The target is 2-isopropylmalate synthase, or a portion of it, with this sequence: MAQTLTLTTVLEPRGPAAAVIFTDEQVAELGAGKKAFPVTVRIGDATLGARLARMGGENLIGFSKAARTTLGVAIGDTVDITIAVDDAPREVEIPPALAEALDADPVAKTAFDALAYSRRKEHARSVADAKKDETRARRVVAVLSALAEK

The starting design is a 92-residue minibinder: SGEEEEDNELDNRMIAEMMNAELRRRGEVEEVDLNDPEDRAVVEAARPAARSYAEAIRTGKAPPTPLQRAIAMHAVKRGVEAIERLWRRRRQ

Folding the sequences together gives this model.
Amino acid sequence: MAQTLTLTTVLEPRGPAAAVIFTDEQVAELGAGKKAFPVTVRIGDATLGARLARMGGENLIGFSKAARTTLGVAIGDTVDITIAVDDAPREVEIPPALAEALDADPVAKTAFDALAYSRRKEHARSVADAKKDETRARRVVAVLSALAEK
Amino acid sequence: SGEEEEDNELDNRMIAEMMNAELRRRGEVEEVDLNDPEDRAVVEAARPAARSYAEAIRTGKAPPTPLQRAIAMHAVKRGVEAIERLWRRRRQ
Repeated sequence: MAQTLTLTTVLEPRGPAAAVIFTDEQVAELGAGKKAFPVTVRIGDATLGARLARMGGENLIGFSKAARTTLGVAIGDTVDITIAVDDAPREVEIPPALAEALDADPVAKTAFDALAYSRRKEHARSVADAKKDETRARRVVAVLSALAEK
Repeated sequence: SGEEEEDNELDNRMIAEMMNAELRRRGEVEEVDLNDPEDRAVVEAARPAARSYAEAIRTGKAPPTPLQRAIAMHAVKRGVEAIERLWRRRRQ
């Protein structure tokens, strides 16, 4: 359910940075009920990852000097800007021991991939942090057992 | 390949023996029958998870690692649970 918004607006000064300002209606339409979320910004052929958030009563995306350089814009410019909600799943680095167990068990693999990012990250960290082979094996089995309870 | 099929059958027997040991510890008198299609299906479902452990046992080149043993035993215990449910259904 990714949404996009295209508008012509001014890159307004906000302290040492610049911002593009959005109405409450634009945020509601774009964010599907959320008031802060990551986005991809496009101006011309340039793109950049950013975040729409509420600050000081305003809905805005801030642009650092580095971001402005990347996008080829300056404070005060009128820009044609496209905003897309960034729904890309965040990747978790899976330790070899856990990967081996999941590769051998398609049901567990499916259950693991369906977990929220924070849960997947915590399982991976638990296995990765094990110092001894016996401890790592026990933690891998603990993950498999937790997945089977669903 | 005929070699792969022979390895699969050796692995099936190893898994069945491991399941039978666990069943005996639980007080069961019946054993897994690899000639019974339903029993065999339970054993075969455990085979992918037990494969690395089974290969280490079969070849004898190196002892199985703690991870290989733990993954295999987890699969065996899940198989025992499945076989107990299957046998309960048959008795009804």

The site spans two largely helical stretches of the target, Ala97 to Asp105 and Asp133 to Ala148, where alanines, valines and a leucine lie among acidic side chains. The binder meets it mainly with helix 3, through Pro66, Leu67, Ala70, Ile71 and His74. Every structure and binding outcome here comes from computation rather than experiment. Each trial mutates the current lead, meaning the best binder so far.

Trial 1 changes Pro66 to Val, which is predicted to improve binding and becomes the current lead. The proline, in helix 3, rests against the target's Asp133 and Glu134, while the valine keeps only Glu134. The contacts therefore do not explain the gain, though replacing proline's rigid ring may let the helix settle more comfortably.

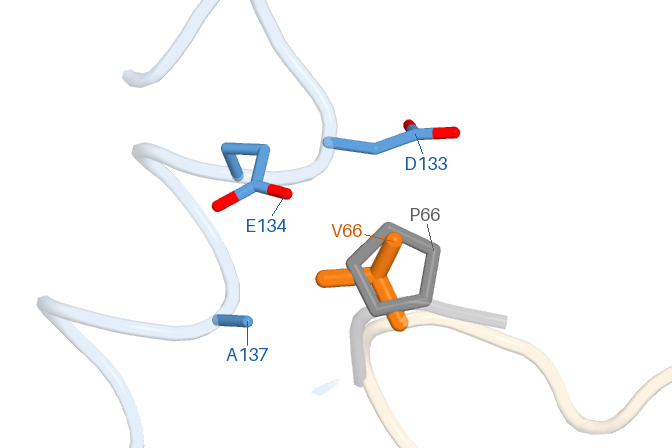
Pro66 to Val, with the old side chain in gray, the new one in orange, and the target's Asp133, Glu134 and Ala137 in blue. Each close-up shows one of several predicted models, with close polar atoms joined by dashes; a bond that most other predictions lack is treated as absent in the text.

Trial 2, Pro48 to Val, underperforms badly in silico and is dropped. This helix 2 proline only grazes the target's Ala104, and the valine grazes both that residue and Pro106. Such faint contacts hardly account for so large a loss.

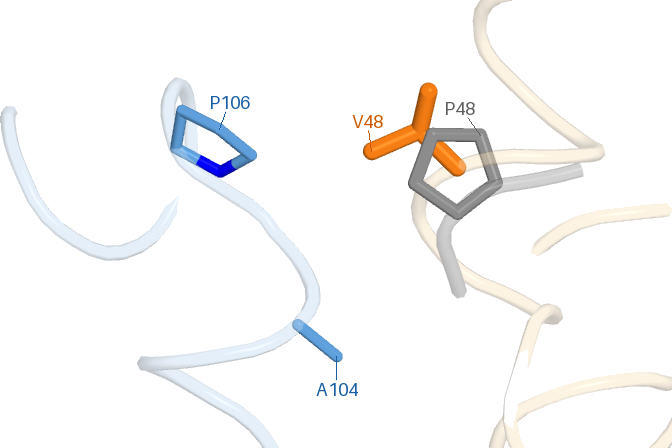
Pro48 to Val beside the target's Ala104 and Pro106.

Trial 3 combines Asp7 to Ala with Pro48 to Val and is predicted to impair binding, so neither is kept. Position 7, in helix 1, makes no lasting target contact in either form, and Val48 again brushes the target's Ala104 and Pro106. Farther away, the binder's Arg78 loses its salt bridge to the target's Asp105, which may contribute to the decline.

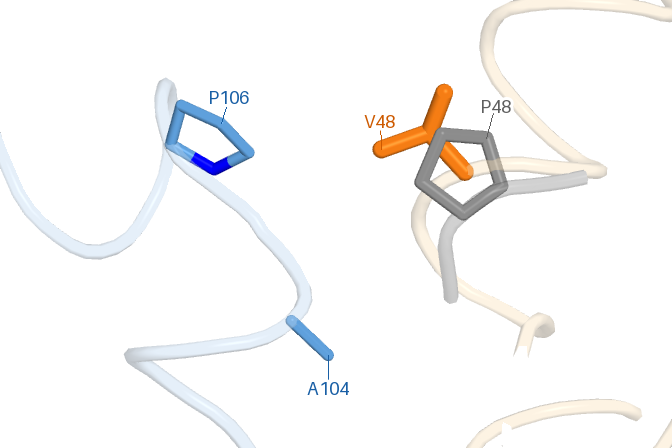
The Pro48 to Val mutation of this pair, with the target's Ala104 and Pro106.

In trial 4, Ala49 to Gly with Ile71 to Gln underperforms the current lead by a wide margin in silico. Ala49 lightly touches the target's Ala104, and Ile71 sits against the target's Glu100 and Ala101, but the variant cannot be placed reliably. Glycine may loosen helix 2, and glutamine puts a polar group into a packing position; either could be responsible.

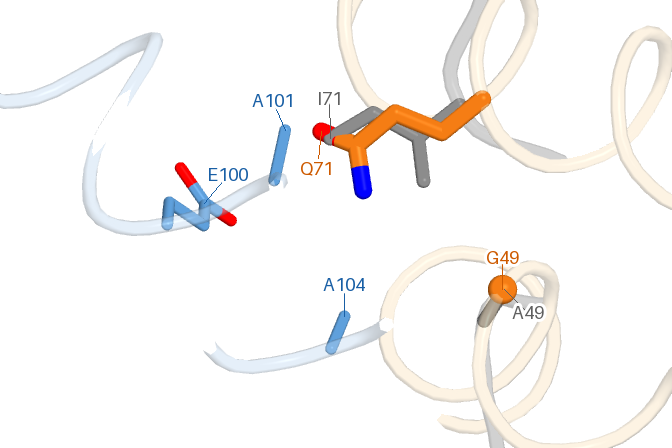
Ile71 to Gln and Ala49 to Gly, with the target's Glu100, Ala101 and Ala104.

Trial 5 returns Val66 to Pro and changes Leu67 to Val, a pair predicted to impair binding severely. In the current lead, Leu67 bridges both target helices, touching their Ala97, Glu100, Ala137 and Val140, while Val66 meets the target's Glu134. The variant has no trustworthy bound arrangement. Shortening the bridge is a plausible cause, but the earlier gain at position 66 is also undone.

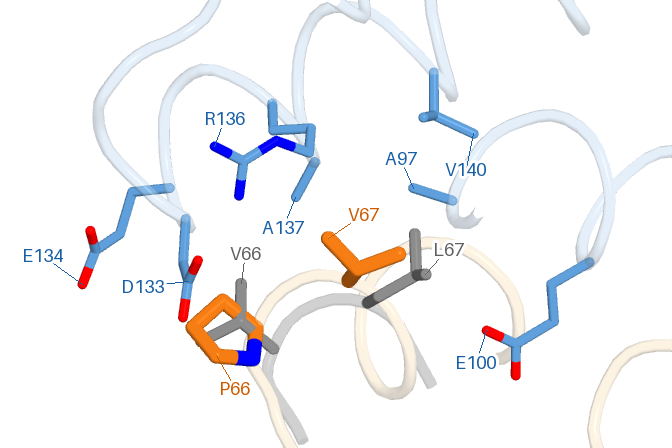
Leu67 to Val and Val66 to Pro among target residues including Ala97, Glu100, Glu134, Ala137 and Val140.

Trial 6 pairs Asp7 to Ala with Ala49 to Val and outperforms the current lead in silico, so both mutations carry forward. Position 49 goes from skimming the target's Ala104 to packing against its Asp105, while position 7 still has no stable partner. The extra reach of valine is the likelier explanation, although neither mutation is tested alone.

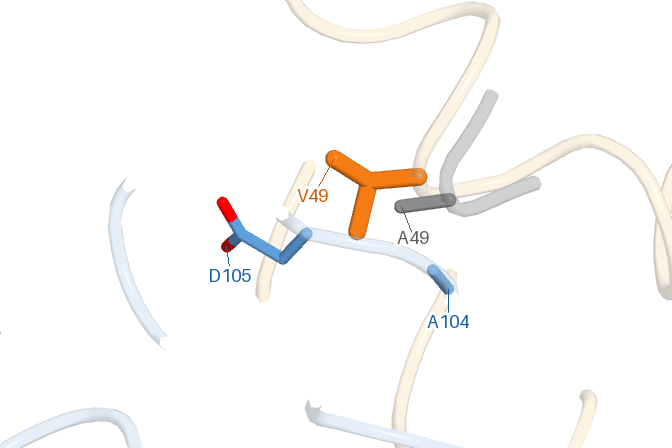
Ala49 to Val next to the target's Ala104 and Asp105.

Trial 7, Leu67 to Lys, is predicted to impair binding sharply. Leucine's bridge between the target helices gives way to a complex too uncertain to interpret. Although the target's Glu100 is nearby, the rest of this patch is nonpolar, and burying a charge there is probably costly.

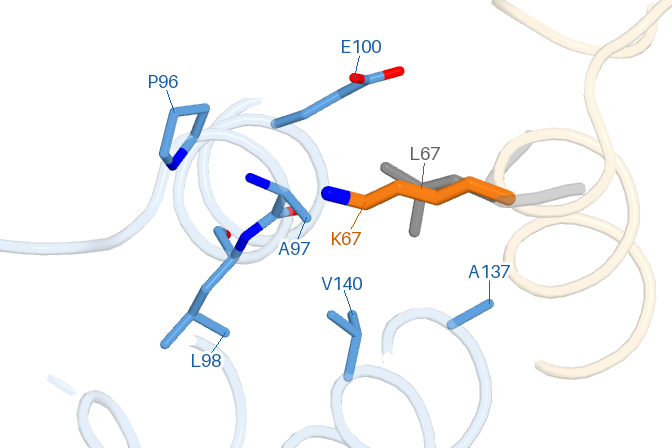
Leu67 to Lys, laid onto the earlier design's pose, with target residues including Ala97, Glu100, Ala137 and Val140.

With Ser52 to Phe, trial 8 underperforms in silico, and the serine stays. Both side chains make only glancing contact from helix 2 with the target's Glu100. The aromatic ring adds bulk without finding a surface to cover, but the contacts give no clear reason for the loss.

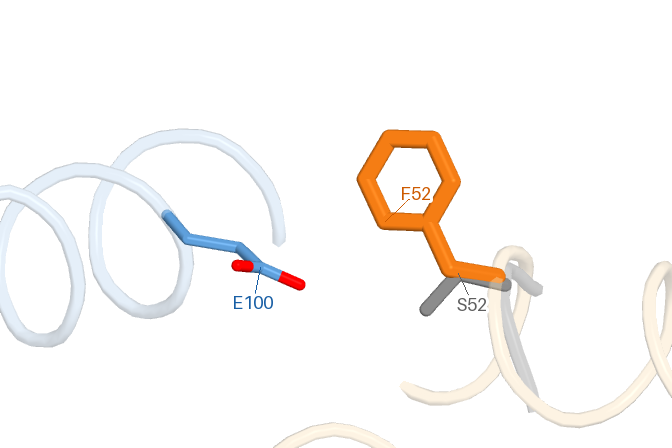
Ser52 to Phe near the target's Glu100.

Trial 9 changes Leu67 to Gln, and predicted binding is greatly impaired. The glutamine lies against the target's Ala97 and hydrogen-bonds to its backbone, but gives up the target's Glu100, Ala137 and Val140. A hydrogen bond to one helix is apparently poor compensation for nonpolar packing across both.

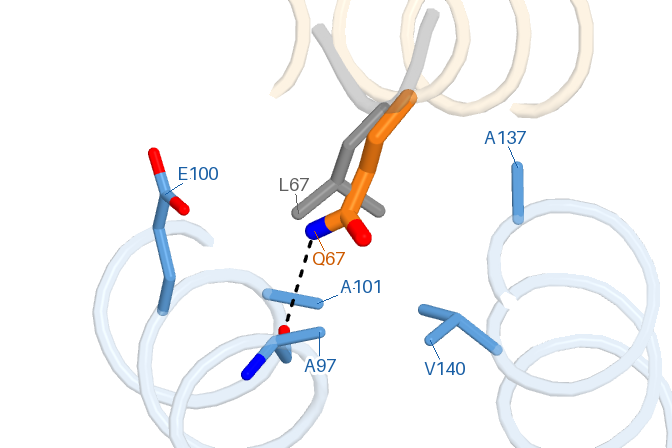
Leu67 to Gln with the target's Ala97, Glu100, Ala101, Ala137 and Val140.

Trial 10, Ser52 to Thr with Leu67 to Gly, underperforms in silico and is set aside. Thr52 loses the light touch on the target's Glu100, and Gly67 merely skims the target's Ala97 and Glu100. The binder shifts: its Thr65 now hydrogen-bonds to the target's Glu100, and its Val66 trades the target's Glu134 for Ala97 and Asp133. The binder's Val49 and Arg78 both let go of the target's Asp105. The new contacts may explain why this loss is milder than with lysine or glutamine at position 67.

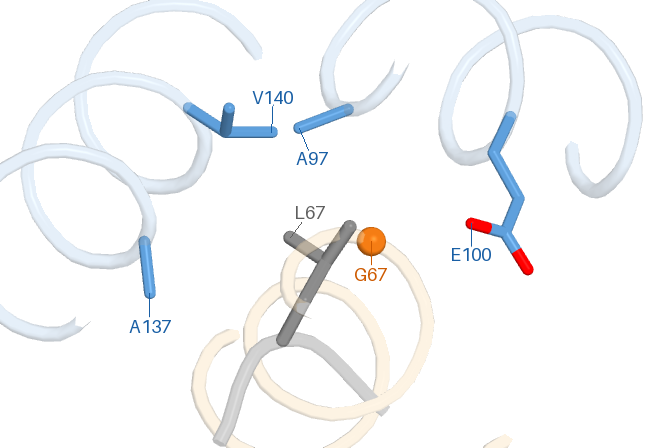
Leu67 to Gly with the target's Ala97, Glu100, Ala137 and Val140.

Ser1 to Gly and Leu67 to Val, together in trial 11, are predicted to impair binding heavily. Position 1 lies in a loop and has no persistent target contact either way. Val67 retains the target's Ala97 and Ala137 but misses Glu100 and Val140. The binder's Val66 and Ala70 pick up the target's Asp133 and Ala137, respectively, without rescuing the design. This suggests that position 67 needs length as well as nonpolar character.

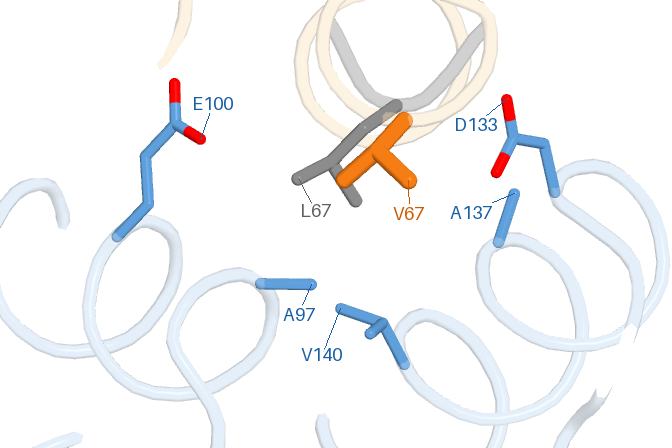
Leu67 to Val with the target's Ala97, Glu100, Asp133, Ala137 and Val140.

Trial 12 takes Arg78 to Asn and underperforms the current lead in silico. The arginine extends from helix 3 to form a salt bridge with the target's Asp105, whereas asparagine finds no regular partner. It presumably lacks both the reach and the charge for this position.

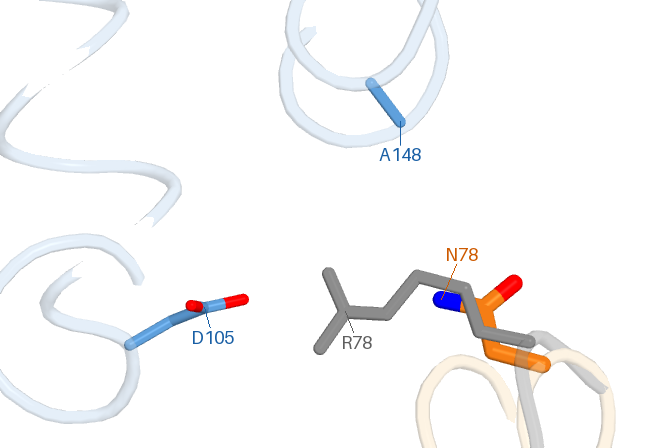
Arg78 to Asn with the target's Asp105 and Ala148.

Trial 13 combines Pro48 to Val with Ala54 to Thr, is predicted to improve binding, and becomes the current lead. Neither helix 2 mutation changes its own contacts: position 48 still grazes the target's Ala104, and position 54 holds no steady contact. However, the binder's Arg51 gains a hydrogen bond to the backbone of that same Ala104, perhaps through a small adjustment of the helix. Since Val48 fares poorly in trials 2 and 3, its effect seems to depend on its neighbors, possibly Val49 or Thr54.

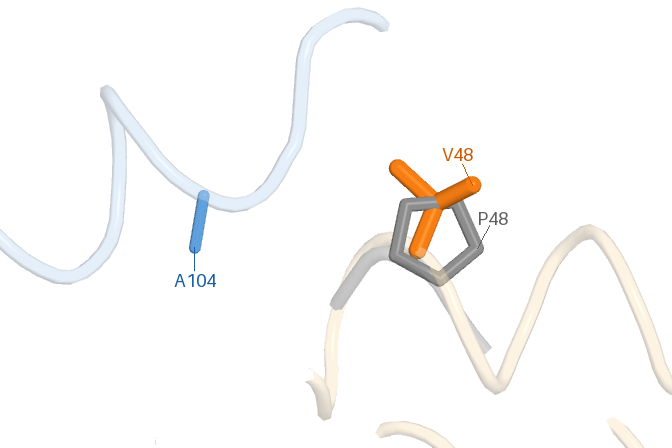
Pro48 to Val beside the target's Ala104.

In trial 14, Val49 to Leu with Arg51 to Gln strongly underperforms in silico. These residues supply the packing on the target's Asp105 and the hydrogen bond to its Ala104, and with both replaced no dependable complex emerges. Leucine may be too bulky or glutamine too short, but the trial cannot separate them.

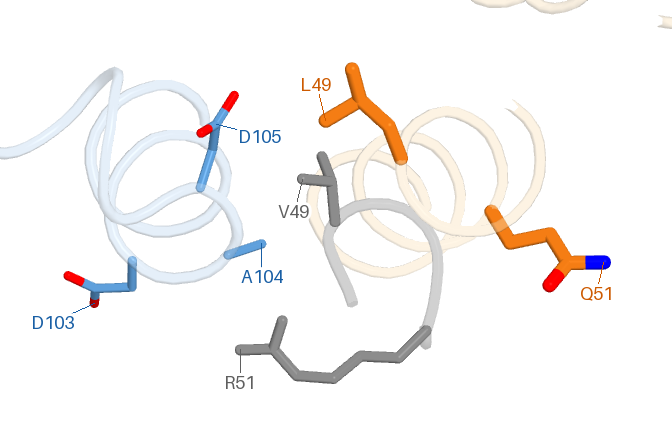
Val49 to Leu and Arg51 to Gln, with the target's Asp103, Ala104 and Asp105.

Trial 15 changes Val66 to Leu and His74 to Ser, which together are predicted to impair binding severely. In the current lead, Val66 touches the target's Glu134, and His74 covers the target's Val141, Leu144 and Ser145. The variant's placement is uncertain. Serine probably cannot cover the surface that the ring does, though the larger residue at position 66 may share the blame.

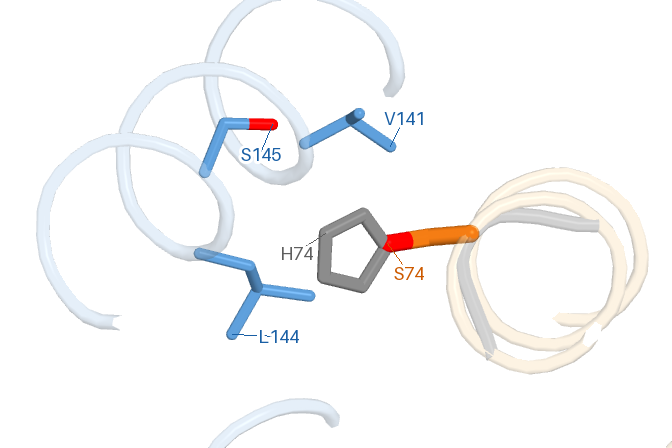
His74 to Ser, laid onto the earlier design's pose, with the target's Val141, Leu144 and Ser145.

Trial 16, Arg51 to Asn with Ala70 to Leu, underperforms markedly in silico. Beforehand, Arg51 bonds to the backbone of the target's Ala104, and Ala70 just reaches the target's Ala137 and Val141; afterward, there is no convincing binding mode. Asparagine may fall short of the backbone, and leucine may wedge the helices apart where alanine fits.

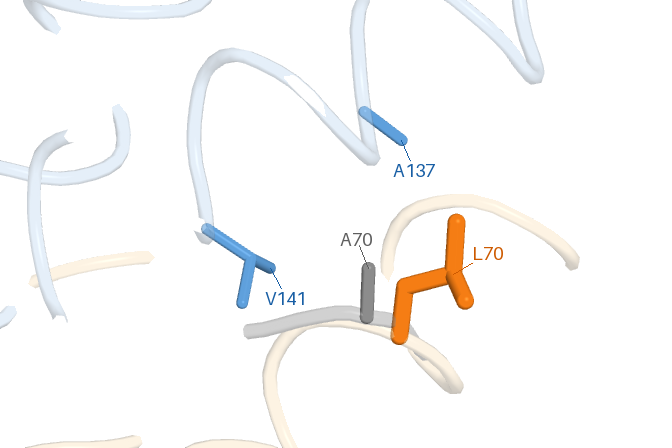
Ala70 to Leu, laid onto the earlier design's pose, with the target's Ala137 and Val141.

Trial 17 pairs Leu67 to Val with Glu81 to Ile and is predicted to impair binding greatly. Position 81, in helix 3, does not steadily engage the target as either residue. Val67 again loses the target's Glu100 and Val140, and the binder's Arg51 loses its hydrogen bond as well. The resemblance to trial 11 points toward the valine, although that mutation is never tested alone.

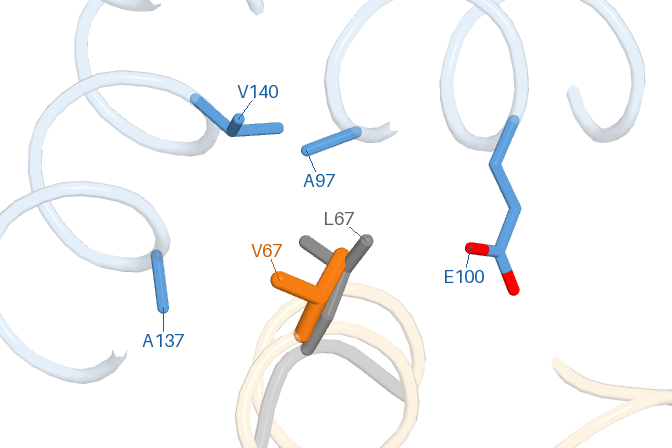
Leu67 to Val with the target's Ala97, Glu100, Ala137 and Val140.

The best design overall comes from trial 13 and carries Asp7 to Ala, Pro48 to Val, Ala49 to Val, Ala54 to Thr and Pro66 to Val. It far outperforms the start in silico, and its interface is predicted with confidence.

Its sequence is: SGEEEEANELDNRMIAEMMNAELRRRGEVEEVDLNDPEDRAVVEAARVVARSYTEAIRTGKAPPTVLQRAIAMHAVKRGVEAIERLWRRRRQ

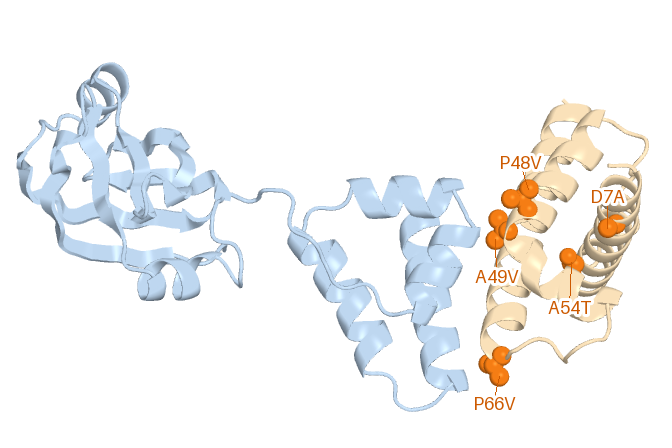
The whole final complex, with the target in pale blue, the binder in pale orange, and side chains that differ from the start as orange spheres.

Against this target, the predictions favor a binder whose helix 3 packs across both target helices. The clearest preference is for leucine at position 67, reaching the target's Ala97, Glu100, Ala137 and Val140. Around it, Val66 meets the target's Glu134, Ile71 its Ala101, and the His74 ring its Val141, Leu144 and Ser145. Arginine is favored over asparagine at position 78, though in the best design it lies against the target's Ala148 instead of pairing with Asp105. From helix 2, the favored contacts are a compact Val49 on the target's Asp105 and a long Arg51 donating a hydrogen bond to the backbone of the target's Ala104.

The predictions argue against shorter, polar or charged residues at binder position 67, proline at 66 and phenylalanine at 52. More tentatively, because the evidence comes from paired mutations, they also disfavor glycine or leucine at 49, shorter side chains at 51 and 74, added bulk at 70 and a polar residue at 71.